# Nanobody variants against ribosomal protein L36

The target is ribosomal protein L36 from Synechococcus elongatus.

Target sequence: MSRSEQLQQLILSYYREDADLAAQLAALRYCQISRFWFVLRINCPHASIADRLAAVLPQLRTPIAELRLARHIKLRSPGQRAQLFPVQVPQLDSSSLKGSDRRPE

Starting nanobody, numbered sequentially along the chain: QLQLVETGGGLVKPGGSLRLSCVVSGFTYDDGDDAWVRQAPGKELEWVSKISEDGDLIYYEDSVKGRFTISTDNAKNTLYLQMSSLKPEDTAVYYCTRLVYGIIFRTYWGQGTQVTVSS

Structure prediction before any mutation:
């Protein structure tokens, strides 16, 4: 099983007991998924698949946050500008989120 | 557990070149990504460059694009930063760092190496 398939399965199995929620994320199976420096990259073959995943962003965020897979989600498809979403919804003071990570303790 | 050790810093004139090395020792089964980060006096840490373990994803900060090259030698567990056309504003402590994707994220840092660009 490839790394992309492992990540797909991990995210989709989070909802293994709720077929409706799992179906909302089924489009992930068409995407290549990888991680790069706290970012979960979701490369979709078509803009329609990326749009479908963006429309269910809360359902996508939840397993990624709970399984601690990434801090940001990057949705990409041919012909669209990449979309970058935080996994946690930021508060009004976003100055600490200017795209840099500090050294870990 | 991993240990990272940077070498190759020093004093260099503007327009000069340096190659930083980061030797990674220790063992993990988990995948990881590498990066160089720098901190100039009185400034916050800033990304310089990032590279994925297989080398297919590379990022450069705008101020270093075309002048710096990140690379790895997986046979030697070594990360490099080739710095060319150095400017005084590149003066900083340079750190190598690795993110490991275990059950939880783990980030490992080197001790840093000083790069000073001055006449």

All structures here are modeled, so read every binding effect as a prediction rather than a measurement.

## L99F

Replacing L99 in CDR3 with phenylalanine makes predicted affinity fall sharply. The leucine rests against target W37 and F38, whereas the variant cannot be placed reliably on the target. Phenylalanine is also hydrophobic, but its rigid ring is probably too bulky beside those two aromatics. L99 stays.

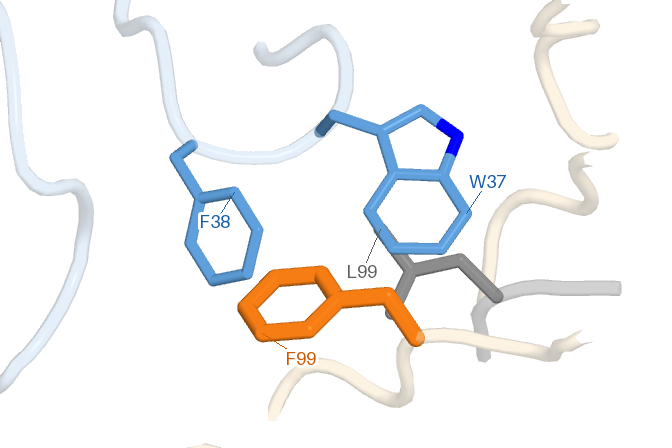
L99F beside target W37 and F38, with the old side chain gray, the new one orange and target residues blue. Dashes in these pictures mark polar contacts in a single prediction; only those that persist from model to model count as bonds in the text.

## I103V

The CDR3 replacement I103V scores about level with the parent. Isoleucine only grazes target L67, and valine grazes L67 and R68, while the binder's I104 gains packing against R68. Losing a methyl group at this peripheral position seems to matter little, and the parent is kept.

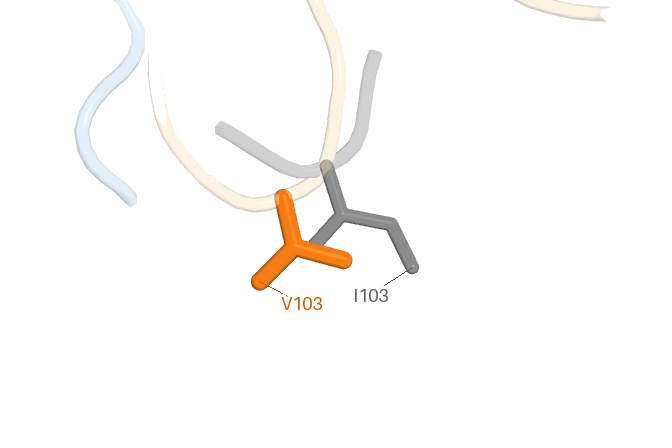
I103V, with no target residue near enough to draw.

## K50S and L57T

With K50S and L57T together in CDR2, the design is predicted to bind far worse. In the parent, K50 lies against target F36 and W37, and L57 against F36 and R41. The variant has no dependable pose. Two short polar side chains may leave the aromatics poorly covered, though their effects cannot be separated. Both are dropped.

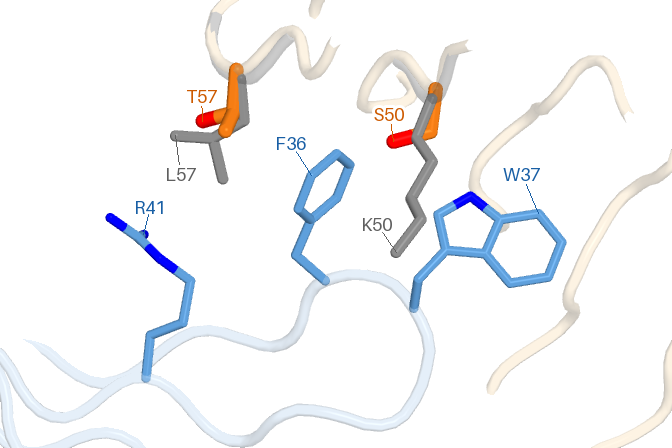
K50S and L57T laid onto the parent's pose, with target F36, W37 and R41.

## D31T and D33S

Pairing D31T with D33S in CDR1 has a negative predicted effect. D31 forms a salt bridge with target R3, while D33 contacts target F36 and W37 and hydrogen-bonds to the W37 backbone. The new contacts are uncertain. Hydroxyl groups can hydrogen-bond but lack the charge that complements arginine, which may explain part of the loss. Both aspartates stay.

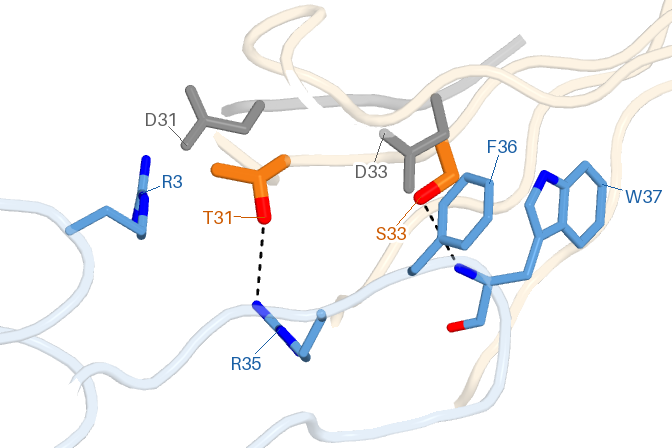
D31T and D33S near target R3, R35, F36 and W37.

## L57D

On its own, L57D in CDR2 leaves predicted affinity essentially unchanged. Aspartate keeps the contact with target F36 and swaps leucine's packing against target R41 for a salt bridge. The charge pair plausibly just offsets the lost hydrophobic surface. The parent remains as it is.

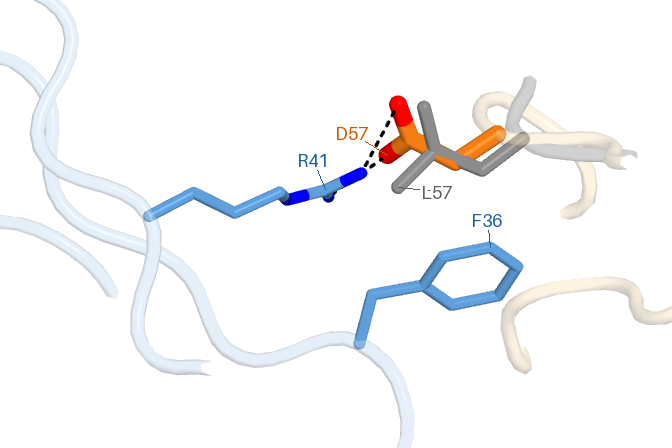
L57D next to target F36 and R41.

## F105M

A design carrying F105M in CDR3 outperforms the parent in silico. Both side chains pack against target F38, L69 and A70, so no new partner explains the gain. Flexible methionine may simply follow this hydrophobic surface better than a flat ring does. This design becomes the parent.

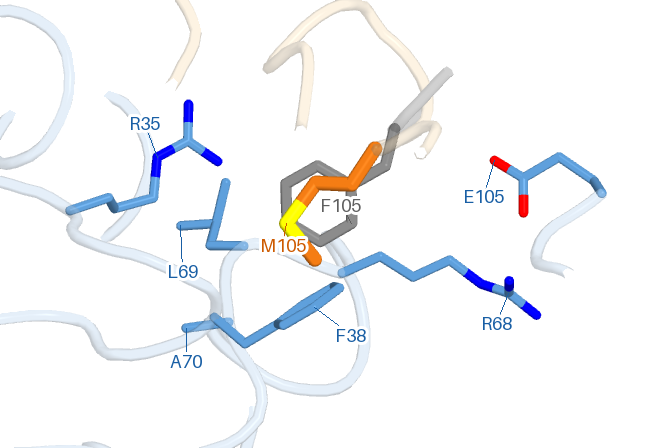
F105M among target R35, F38, R68, L69, A70 and E105.

## T97A and I104G

The CDR3 pair T97A and I104G scores below the parent. T97 sits against target W37, while I104 has no consistent partner, and the variant's placement is unresolved. Alanine could remove support for the tryptophan, or glycine could loosen the loop; this design alone cannot distinguish the two. The pair is not kept.

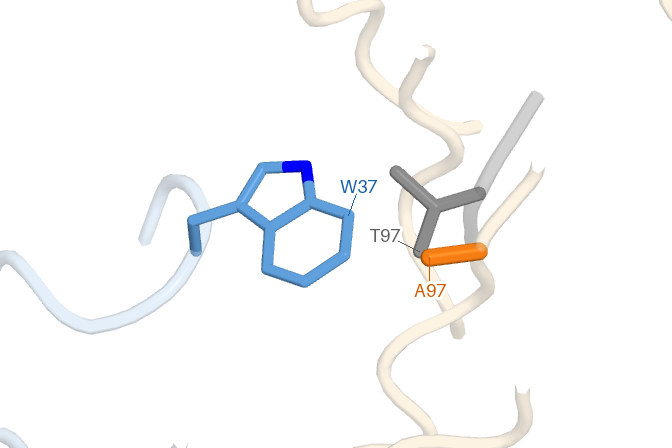
T97A beside target W37.

## R106Y

Predicted affinity falls with R106Y in CDR3. The arginine only brushes target E105, and no trustworthy arrangement emerges for tyrosine, so direct contacts explain little. The positive charge may offer some longer-range attraction to that glutamate. R106 is retained.

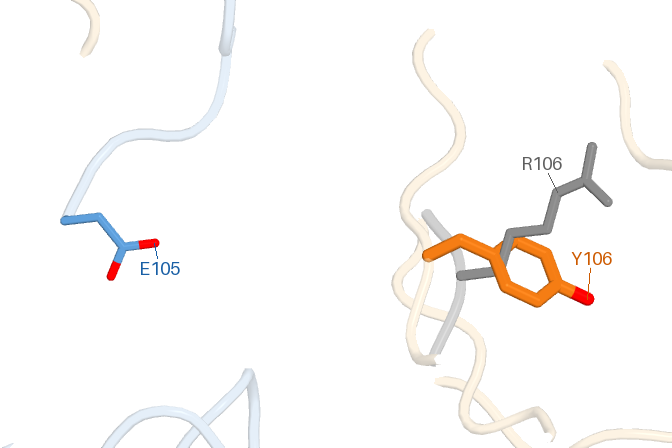
R106Y near target E105.

## I104K

Putting lysine in place of I104 in CDR3 has a neutral predicted effect. Isoleucine makes no steady contact, and lysine brings a positive charge near target R68. That ought to be repulsive, but a flexible lysine may ease it by turning toward solvent. The parent is unchanged.

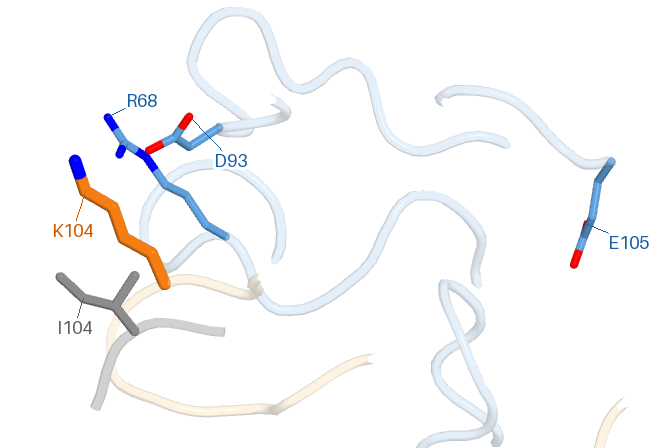
I104K with target R68, D93 and E105.

## G32Y and L57D

Combining G32Y in CDR1 with L57D in CDR2 gives a design predicted to bind better. D57 again touches target F36 and forms a salt bridge with R41. Neither glycine nor tyrosine at binder position 32 contacts the target consistently, and the binder's Y101 loses its hydrogen bond to the F36 backbone.

These contacts do not readily explain the gain. Since L57D alone is neutral in the starting design, tyrosine may help by restricting the shape of CDR1, but G32Y is not tested separately. Both replacements enter the parent.

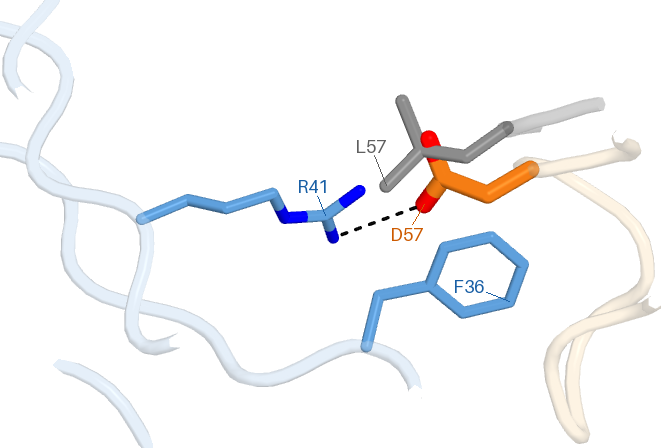
L57D in the paired design, with target F36 and R41.

## R98E

The charge reversal R98E in CDR3 underperforms badly in silico. R98 makes only glancing contact with target W37, too little to explain the drop, and the variant finds no convincing pose. The arginine may instead organize the binder's own loops, perhaps by balancing the acidic CDR1. It stays.

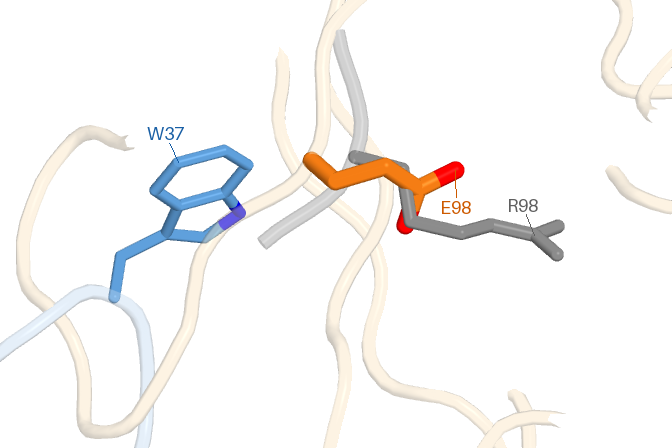
R98E laid onto the parent's pose, near target W37.

## Y29Q and D33G

For Y29Q with D33G, both in CDR1, the predicted effect is strongly negative. Y29 has no regular target partner, but glycine removes the D33 side chain that meets target F36 and W37 and bonds to the W37 backbone. The variant cannot be positioned confidently. Losing D33 is a plausible cause, although Y29 may support the loop internally. Neither replacement is kept.

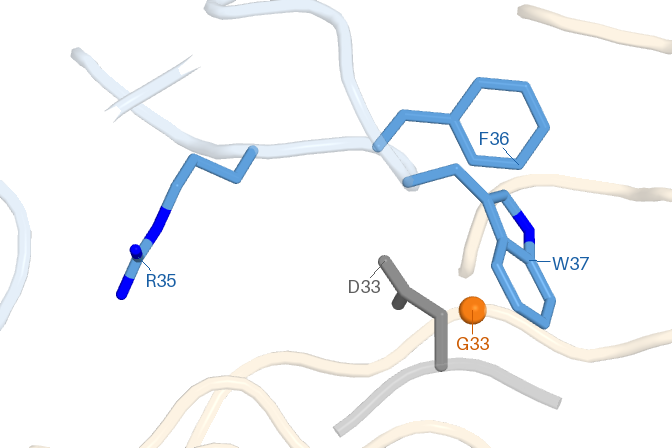
D33G beside target R35, F36 and W37.

## I104G

Made alone, I104G in CDR3 scores above the parent. Isoleucine and glycine both just skim target R68, and the new contacts appear elsewhere. The binder's D30 backbone hydrogen-bonds to target R3, while binder D31 and E53 gain salt bridges to target R35 and R3, respectively.

A more flexible CDR3 may let the whole nanobody settle differently. The result also points to T97A as the liability in the earlier pair, though the parent has since changed. G104 is carried forward.

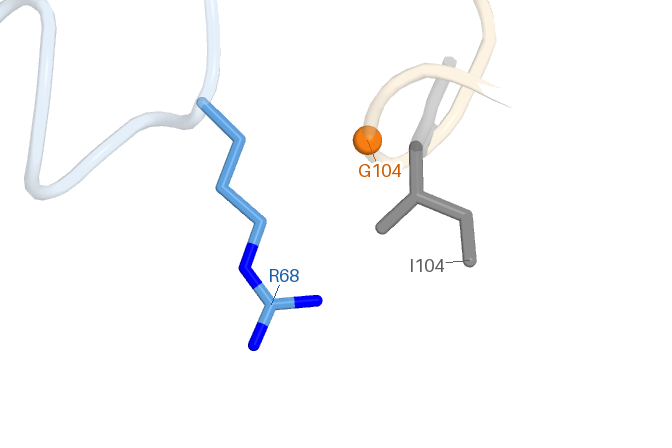
I104G near target R68.

## D34F

With D34F in CDR1, predicted affinity falls steeply. D34 hydrogen-bonds to target W37 through its own backbone, which phenylalanine could do in principle, yet the variant has no reliable binding mode. The large ring probably disturbs the local structure that positions this backbone. D34 remains.

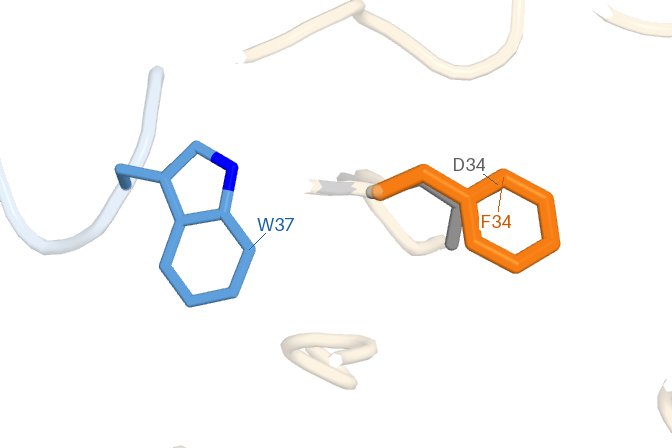
D34F laid onto the parent's pose, with target W37.

## D57P

The CDR2 replacement D57P scores far below the parent. Aspartate contacts target F36 and pairs with R41, while proline's contacts cannot be assigned. Because uncharged leucine also works here, the lost salt bridge is unlikely to be the whole story. Proline's constrained backbone and missing amide hydrogen may distort CDR2. D57 is kept.

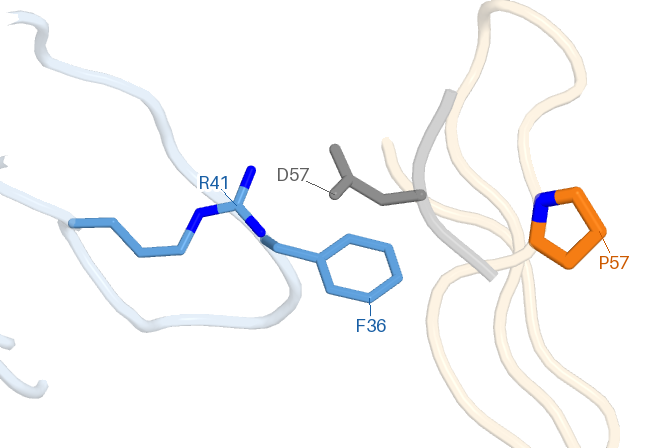
D57P laid onto the parent's pose, beside target F36 and R41.

## D31Q and A35Y

Together, D31Q and A35Y in CDR1 yield a design predicted to bind much worse. D31 forms salt bridges with target R3 and R35, and little A35 fits against target W37. No clear pose emerges for the variant. Glutamine gives up the charge and tyrosine may crowd the tryptophan, so either could be responsible. Both are discarded.

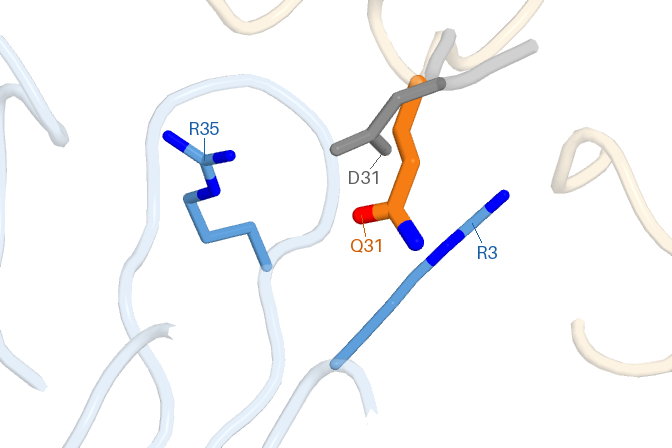
D31Q laid onto the parent's pose, with target R3 and R35.

## The resulting design

The best design combines G32Y, L57D, I104G and F105M. It is predicted to bind far better than the starting nanobody, with moderate confidence in the modeled interface.

Final sequence: QLQLVETGGGLVKPGGSLRLSCVVSGFTYDDYDDAWVRQAPGKELEWVSKISEDGDDIYYEDSVKGRFTISTDNAKNTLYLQMSSLKPEDTAVYYCTRLVYGIGMRTYWGQGTQVTVSS

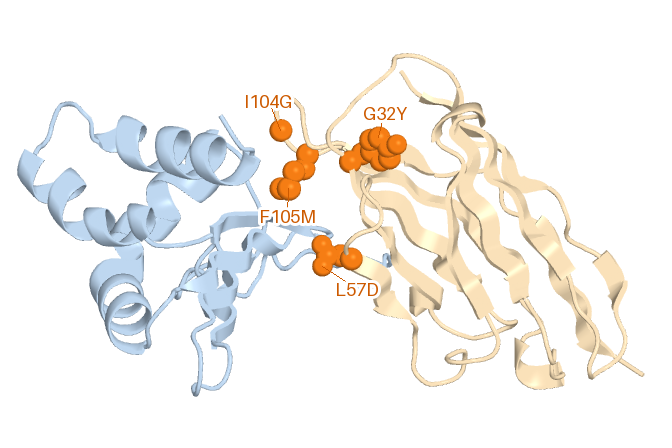
The final complex, with the target pale blue, the binder pale orange and side chains that differ from the start as orange spheres.

## What this target wants from a binder

The predictions favor a close fit around target F36, W37 and F38. Binder D33, A35, W47, K50, T97 and L99 surround W37, with hydrogen bonds from D33, Y101 and the D34 backbone. Against F38, aliphatic side chains are preferred: leucine at 99 and methionine at 105 each score above phenylalanine.

Around that core, the models favor acidic side chains facing target arginines: D31 with R3 and R35, E53 with R3, and D57 with R41, although leucine does about as well at 57. Glycine is favored at 104 in the final background. Binder framework residues V37, L45, W47 and W109 add packing against the target's R103 to E105 stretch, but their preferences are untested.

The predictions argue against aromatic replacements at binder positions 34, 99 and 106, proline at 57 and charge reversal at 98. Paired replacements suggest, less firmly, keeping D31 and D33 acidic, A35 small, and K50 and T97 untrimmed.